# Design review: a minibinder for an NmrA-like protein

The target was an NmrA-like domain-containing protein from Bacillota.

Target sequence: MYVITGATSRTGSVVANYLIEKGEPVRVLGRNAERLATFAKKGADVFVAEPADQAALTKAFAGAKAVYVMLQPNYIATSNDFRAFQDRNMDAIMPALEKAKVKYAVSLSSWGADQPEGTGPVAGLHRLEQRLNRIVGLNVLHIRPGYFMENTLSQVDTILARNTAAGPFSHNVKFPFIATRDVGLAAGEALLKLDFQGKQIRELHGNQDLTMLEIAAIIGEAIQYPGLTYVQDSKERSRQDLLDLNFSEHIIQLILEVADAMNAGHIQMLEPRSADNSTPISYERFVSETLLPLYKLKKQ

Starting binder sequence: MNEKLKKVVSAALSDVGDLDLNRDEDVDEVLDEAESEEEIDEFLDLLEASKLFASMYEGEGGEDVEIYQEAIDYLEENR

A model of the two together, with the target as the first chain:
Amino acid sequence: MYVITGATSRTGSVVANYLIEKGEPVRVLGRNAERLATFAKKGADVFVAEPADQAALTKAFAGAKAVYVMLQPNYIATSNDFRAFQDRNMDAIMPALEKAKVKYAVSLSSWGADQPEGTGPVAGLHRLEQRLNRIVGLNVLHIRPGYFMENTLSQVDTILARNTAAGPFSHNVKFPFIATRDVGLAAGEALLKLDFQGKQIRELHGNQDLTMLEIAAIIGEAIQYPGLTYVQDSKERSRQDLLDLNFSEHIIQLILEVADAMNAGHIQMLEPRSADNSTPISYERFVSETLLPLYKLKKQ
Amino acid sequence: MNEKLKKVVSAALSDVGDLDLNRDEDVDEVLDEAESEEEIDEFLDLLEASKLFASMYEGEGGEDVEIYQEAIDYLEENR
């Protein structure tokens, strides 16, 4: 039986559905039974557990062939200790994997997880990798995807409000853009094959390396606004906007830190782009299938 | 917002951020402790901030965005 943590997330749901469609026994873990019901209808075993509940996770992992490990995000805008939440989740997952004697895991990591600090929220994924690597007898594959295309869906509101895309990222630095569907399919394939041993890393570069200006041009073409551009907001503007929206100074610092790290290349892919680490969903396809319908809905 | 309500709100945001949507009790506790529409609006603003934070990294329709939206909807229906 495969055990999928974060089964209701964008990547976890793809992993679960992939393995179910392959006829594999699947246990889905999540925080909300109603969100898991769709998997139950497909024959998955449903296990409701909070991400920090070590005893529940130990039960959920018992007899698992392999586990998909996803660190639950801490999106509390008023938090004064983002790291404490991530560490609490890891303090539950790691002993549960050990006690259940899990032999195989695929983890959702990130580009930049090679860096121990200076990466905002990505520093928690560095710690996730380090802690999983210390589990004796665990074969683990860390998937390090690039920048999620889904992160650009927030630009729909920005475009409607400002007639431009905008954010803290540089206008002309290339990021490796990947759709979460491609991340989940790669993770599902790795879980099905279990052809990794020891502690392994796989970068997923996505379809293209794109700048924010190129992103804006692609969106603009799709929404019939060919003059659409991108403005890099100053740190001062970004800080003040987030303060006005009730973000804590701590969270603001993390948001600006990860943007700085990406702009400066502190977060970067370590391998060159190749056929093996590229994925099929282009940003144009993502915009056509996902962003444009959202834009049309919100414009009404 | 007074110090007692701040603690209740902080606990509620922590529980929503820990992704426990089955605990409408936490929103109810804020509603029970709040003494004005303004204090409820302040809590709503904090839920909206956390929803925005999630949307920066998951986008619209992401799980955490939906979780915060459900807490917001419950608050609006019960305030």

All structures and binding outcomes described here were computed, and none was measured.

## 1. Y68R

The binder substitution Y68R was expected to hurt greatly. In the parent, Y68 on helix 4 lay against target Y75 and hydrogen-bonded to its backbone. With arginine, the binder could not be placed reliably, suggesting that a flexible, charged chain was a poor replacement for the phenol ring. The starting design remained the parent.

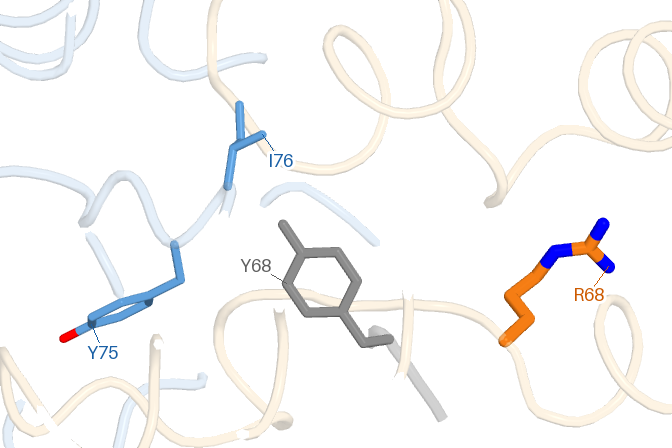
Y68R overlaid on the parent's pose, with the old side chain gray, the new one orange, and target Y75 and I76 blue. Here and below, any dashes link polar atoms that lie close in one sampled model; the text counts only contacts that most of the models share.

## 2. F53V

For F53V, on helix 3, the predicted effect was strongly negative. Binder F53 had nestled among target Y75, I76, A77, F82, F247, I251 and I255. Valine was probably too short to span this hydrophobic pocket, and no dependable binding arrangement emerged. F53 was retained.

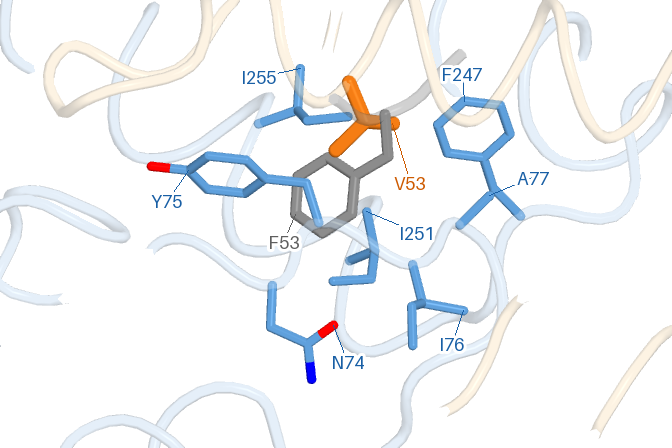
F53V amid target residues including Y75, I76, F247 and I255.

## 3. F53A

The F53A candidate was expected to be a much weaker binder and was dropped. Alanine reached only target A77 and F247. The binder also shifted, losing contacts that included its D18 salt bridge to target R88. A new bridge from binder E63 to target R35 apparently could not compensate for the underfilled pocket.

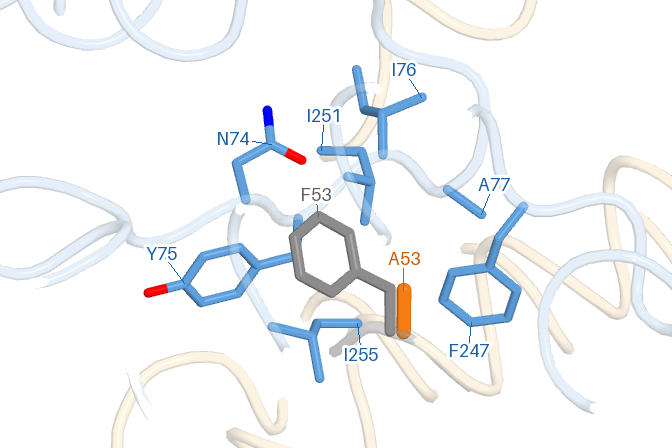
F53A with target A77, F247 and neighboring residues.

## 4. S14E

S14E, in a binder loop, was expected to help. Serine had only grazed target I76, whereas the longer, negatively charged glutamate formed a salt bridge with target R88. Binder D18 also gained a bridge to target R31, and binder L21 met target N32, although binder E58 and E60 lost some contacts. Better pairing with the target's arginines plausibly explained the gain. This candidate became the parent.

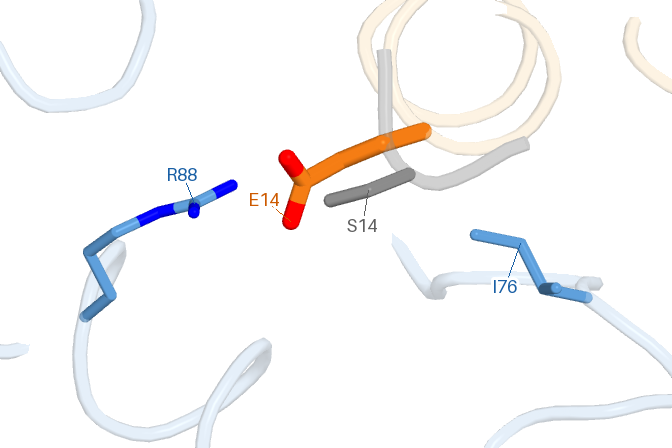
S14E beside target I76 and R88.

## 5. E63H

Predicted binding was essentially unchanged by E63H, on helix 4. Glutamate had rested against target T8 and hydrogen-bonded to it, while histidine scarcely reached it. Either that bond mattered little or a new one, from binder E60 to target N151, offset its loss. The parent kept E63.

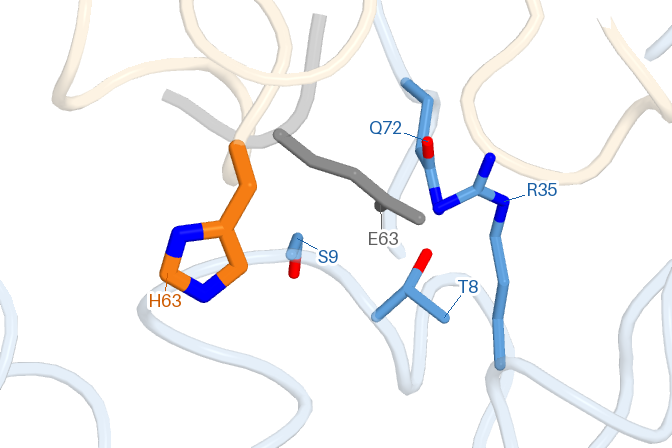
E63H with target T8, S9, R35 and Q72.

## 6. G62D

G62D had a neutral predicted effect and was not adopted. This helix 4 glycine had just brushed target R10. Aspartate hydrogen-bonded to target T8 and the S9 backbone, but binder D18 lost its packing against target R31 and F85. The added bonds may merely have repaid those losses and the cost of stripping water from a carboxylate.

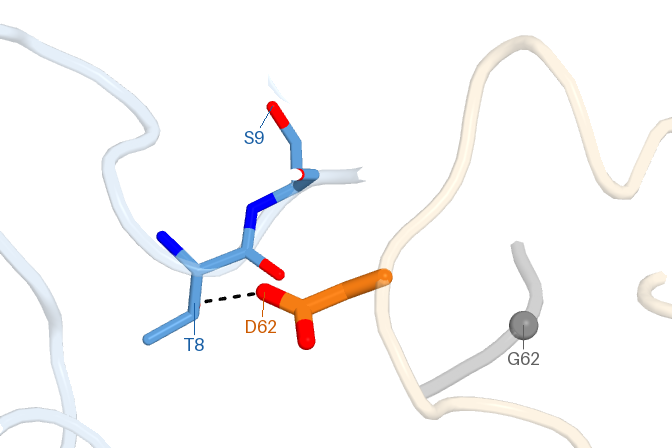
G62D near target T8 and S9, with the parent overlaid on the new pose.

## 7. F53R

F53R was expected to hurt severely. Phenylalanine's extensive contacts in the target pocket gave way to a model with no trustworthy placement. Arginine is long, but burying its charge among hydrophobic side chains was probably costly. The parent was unchanged.

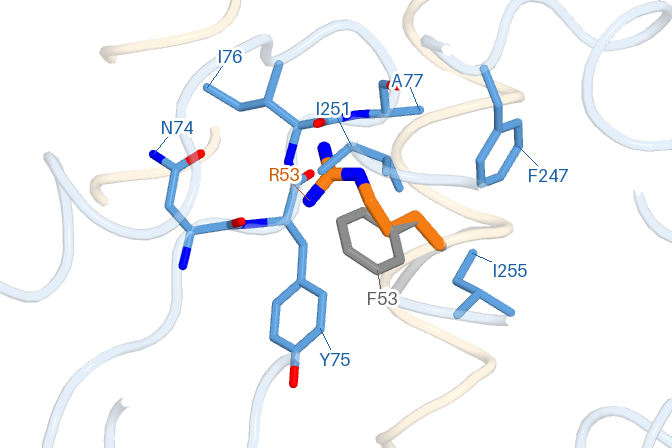
F53R overlaid on the parent's pose, among target residues including Y75, F247 and I251.

## 8. G59F

With G59F, on helix 4, the predicted effect was negative. The ring reached target P121, V122 and V258, but glycine's backbone hydrogen bond to target N151 disappeared, as did the one from binder E58 to target R10. The new hydrophobic contacts seemed worth less than the close backbone approach that glycine allowed, and G59 stayed.

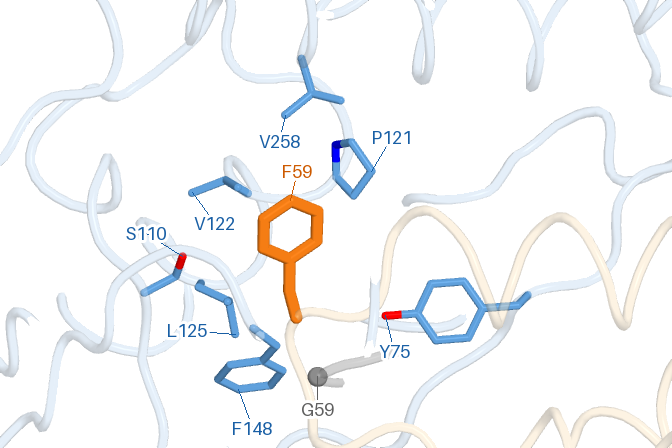
G59F near target P121, V122 and V258, with the parent superimposed on the new pose.

## 9. G59H

A far weaker binder was expected from G59H. Histidine leaned on target F148, and the backbone bonds to target N151 and R10 were again lost. Seeing this with a more polar ring suggested that bulk, or the loss of glycine's backbone freedom, was the difficulty. The candidate was set aside.

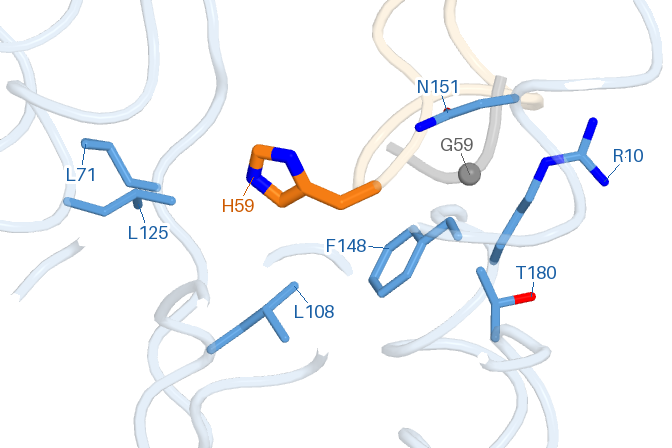
G59H with target residues including R10, F148 and N151.

## 10. I67V

I67V, on helix 4, was expected to make little difference. Isoleucine had packed against target R35, and the shorter valine kept only a glancing touch, so this contact appeared to contribute little. The substitution was not carried forward.

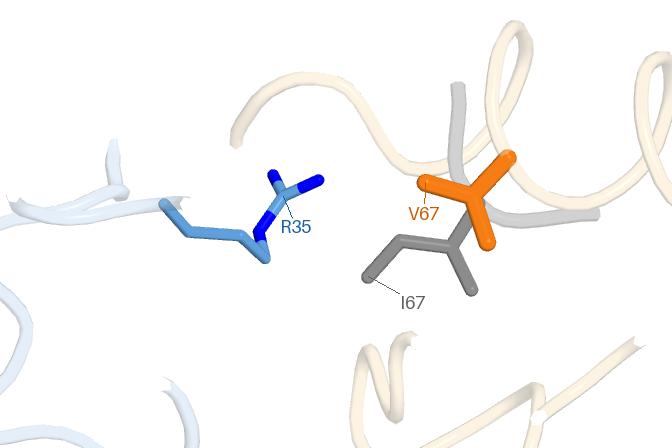
I67V next to target R35.

## 11. F53T

The predicted effect of F53T was sharply negative. The parent's ring had bridged the target's Y75 and F247 loops, whereas the threonine candidate had no reliable docking position. Small and partly polar, threonine presumably left the pocket poorly filled, as valine and alanine seemed to. F53 stayed in place.

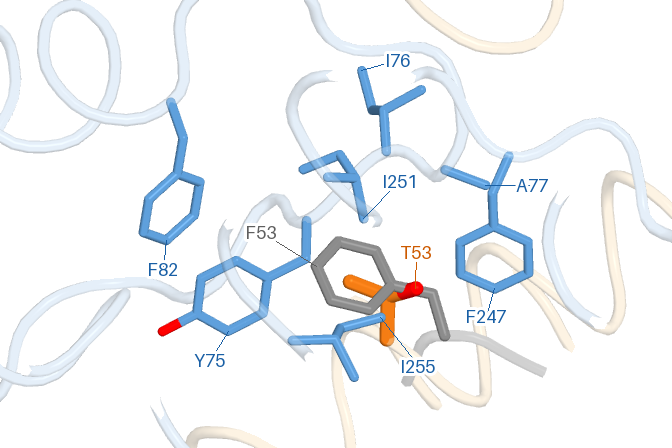
F53T among target residues including Y75, F82 and F247.

## 12. E60K

The E60K candidate was expected to be a stronger binder. In the parent, this helix 4 glutamate hydrogen-bonded to target Y75. Lysine instead packed against target F148 and donated a hydrogen bond to the backbone of target L71. The site appeared to suit a long aliphatic chain ending in a positive donor group. E60K joined S14E in the parent.

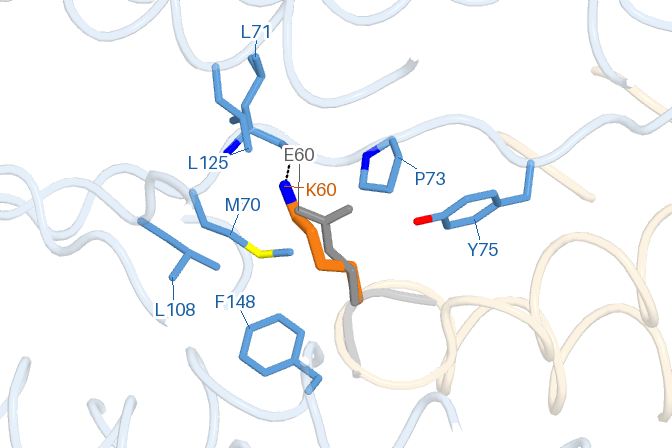
E60K with target L71, Y75, F148 and surrounding residues.

## 13. G59M

G59M was expected to hurt substantially and was discarded. Methionine contacted target P121 and V122, and its backbone bonded to target Y75 in place of N151. The binder shifted, breaking its contacts from E58 to target R10, K60 to target F148 and E63 to target T8. Even a flexible side chain seemed incompatible with the fit around glycine.

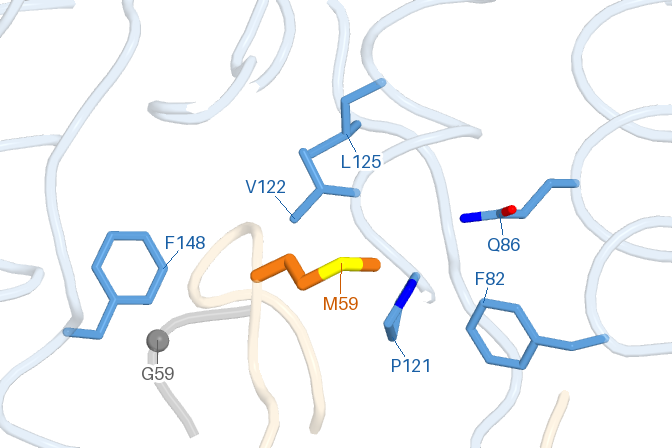
G59M near target P121, V122 and F148, with the parent laid over the new pose.

## 14. K60M

K60M had a negative predicted effect. Methionine preserved the packing against target F148 and added target L108, but it could not donate lysine's hydrogen bond to the target L71 backbone. Because the two chains are similar in size, this pointed to a role for lysine's charged tip. K60 was kept.

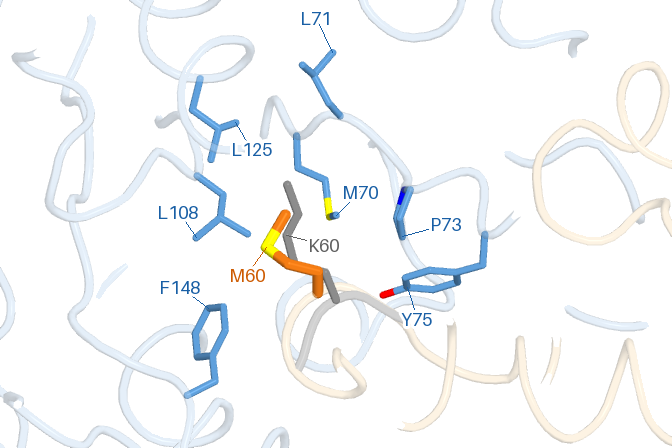
K60M with target residues including L71, L108 and F148.

## 15. L21N

On helix 2, L21N was expected to help. Leucine had simply rested against target N32; asparagine hydrogen-bonded to both N32 and the backbone of target R31. An amide seemed a better match for this polar loop. Binder E14 and V16 also gained contacts with target N74, which may have contributed, while binder I67 lost its packing against target R35. This candidate became the parent.

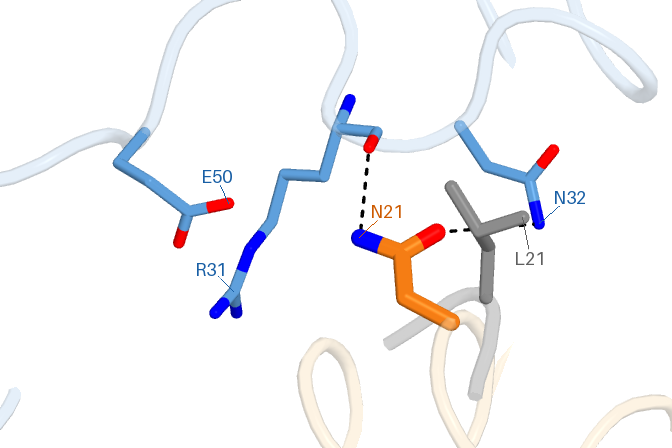
L21N beside target R31, N32 and E50.

## 16. Y57N

Y57N, in the loop between helices 3 and 4, was expected neither to help nor to hurt appreciably. Tyrosine had touched target Y75, I255 and V258, while asparagine retained only Y75. The contacts did not explain why this loss was tolerated. The parent kept Y57.

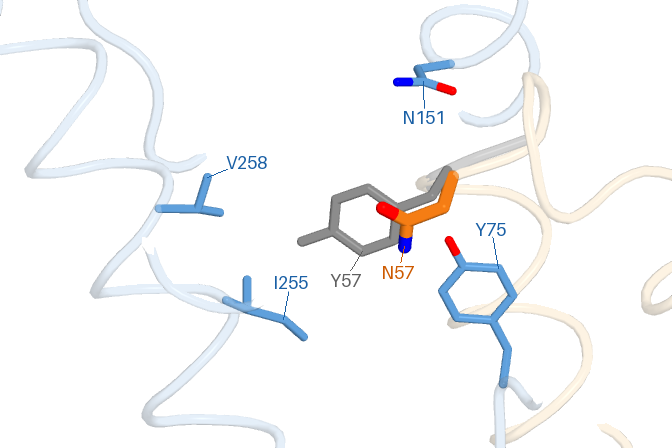
Y57N with target Y75, N151, I255 and V258.

## The final design

The best design combined S14E, E60K and L21N. It was expected to be a much stronger binder than the starting design, and its interface was modelled with confidence.

Final binder sequence: MNEKLKKVVSAALEDVGDLDNNRDEDVDEVLDEAESEEEIDEFLDLLEASKLFASMYEGKGGEDVEIYQEAIDYLEENR

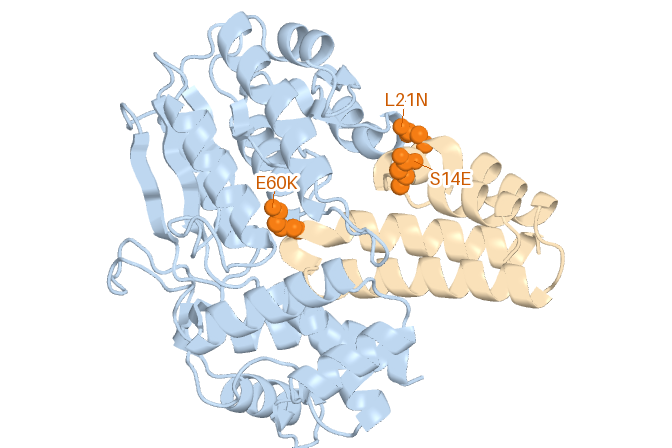
The final complex, with the target pale blue, the binder pale orange, and the S14E, L21N and E60K side chains as orange spheres.

## What the predictions favored

The predictions favored a large hydrophobic ring at binder position 53, filling the pocket lined by target Y75, F82, F247 and I255. Tyrosine was strongly preferred to arginine at binder position 68, against target Y75. Glycine was preferred at binder position 59, where it accompanied backbone hydrogen bonds to target N151 and R10.

Predicted gains came from polar residues around these anchors: glutamate at binder position 14, asparagine at 21 facing target R31 and N32, and lysine at 60 against target F148. Some of the pairings were less certain than the residue preferences. In the final model, binder E14 bonded through its backbone to target N74 without the R88 salt bridge, and binder K60 no longer bonded to target L71.

Binder positions 57, 62, 63 and 67 each tolerated the one substitution tried, without benefit. The predictions argued against shrinking or charging binder F53, putting a bulky side chain on G59, or replacing the charged tip of K60 with a nonpolar one. At positions 59 and 60, extra hydrophobic contact did not appear to repay the lost hydrogen bonds.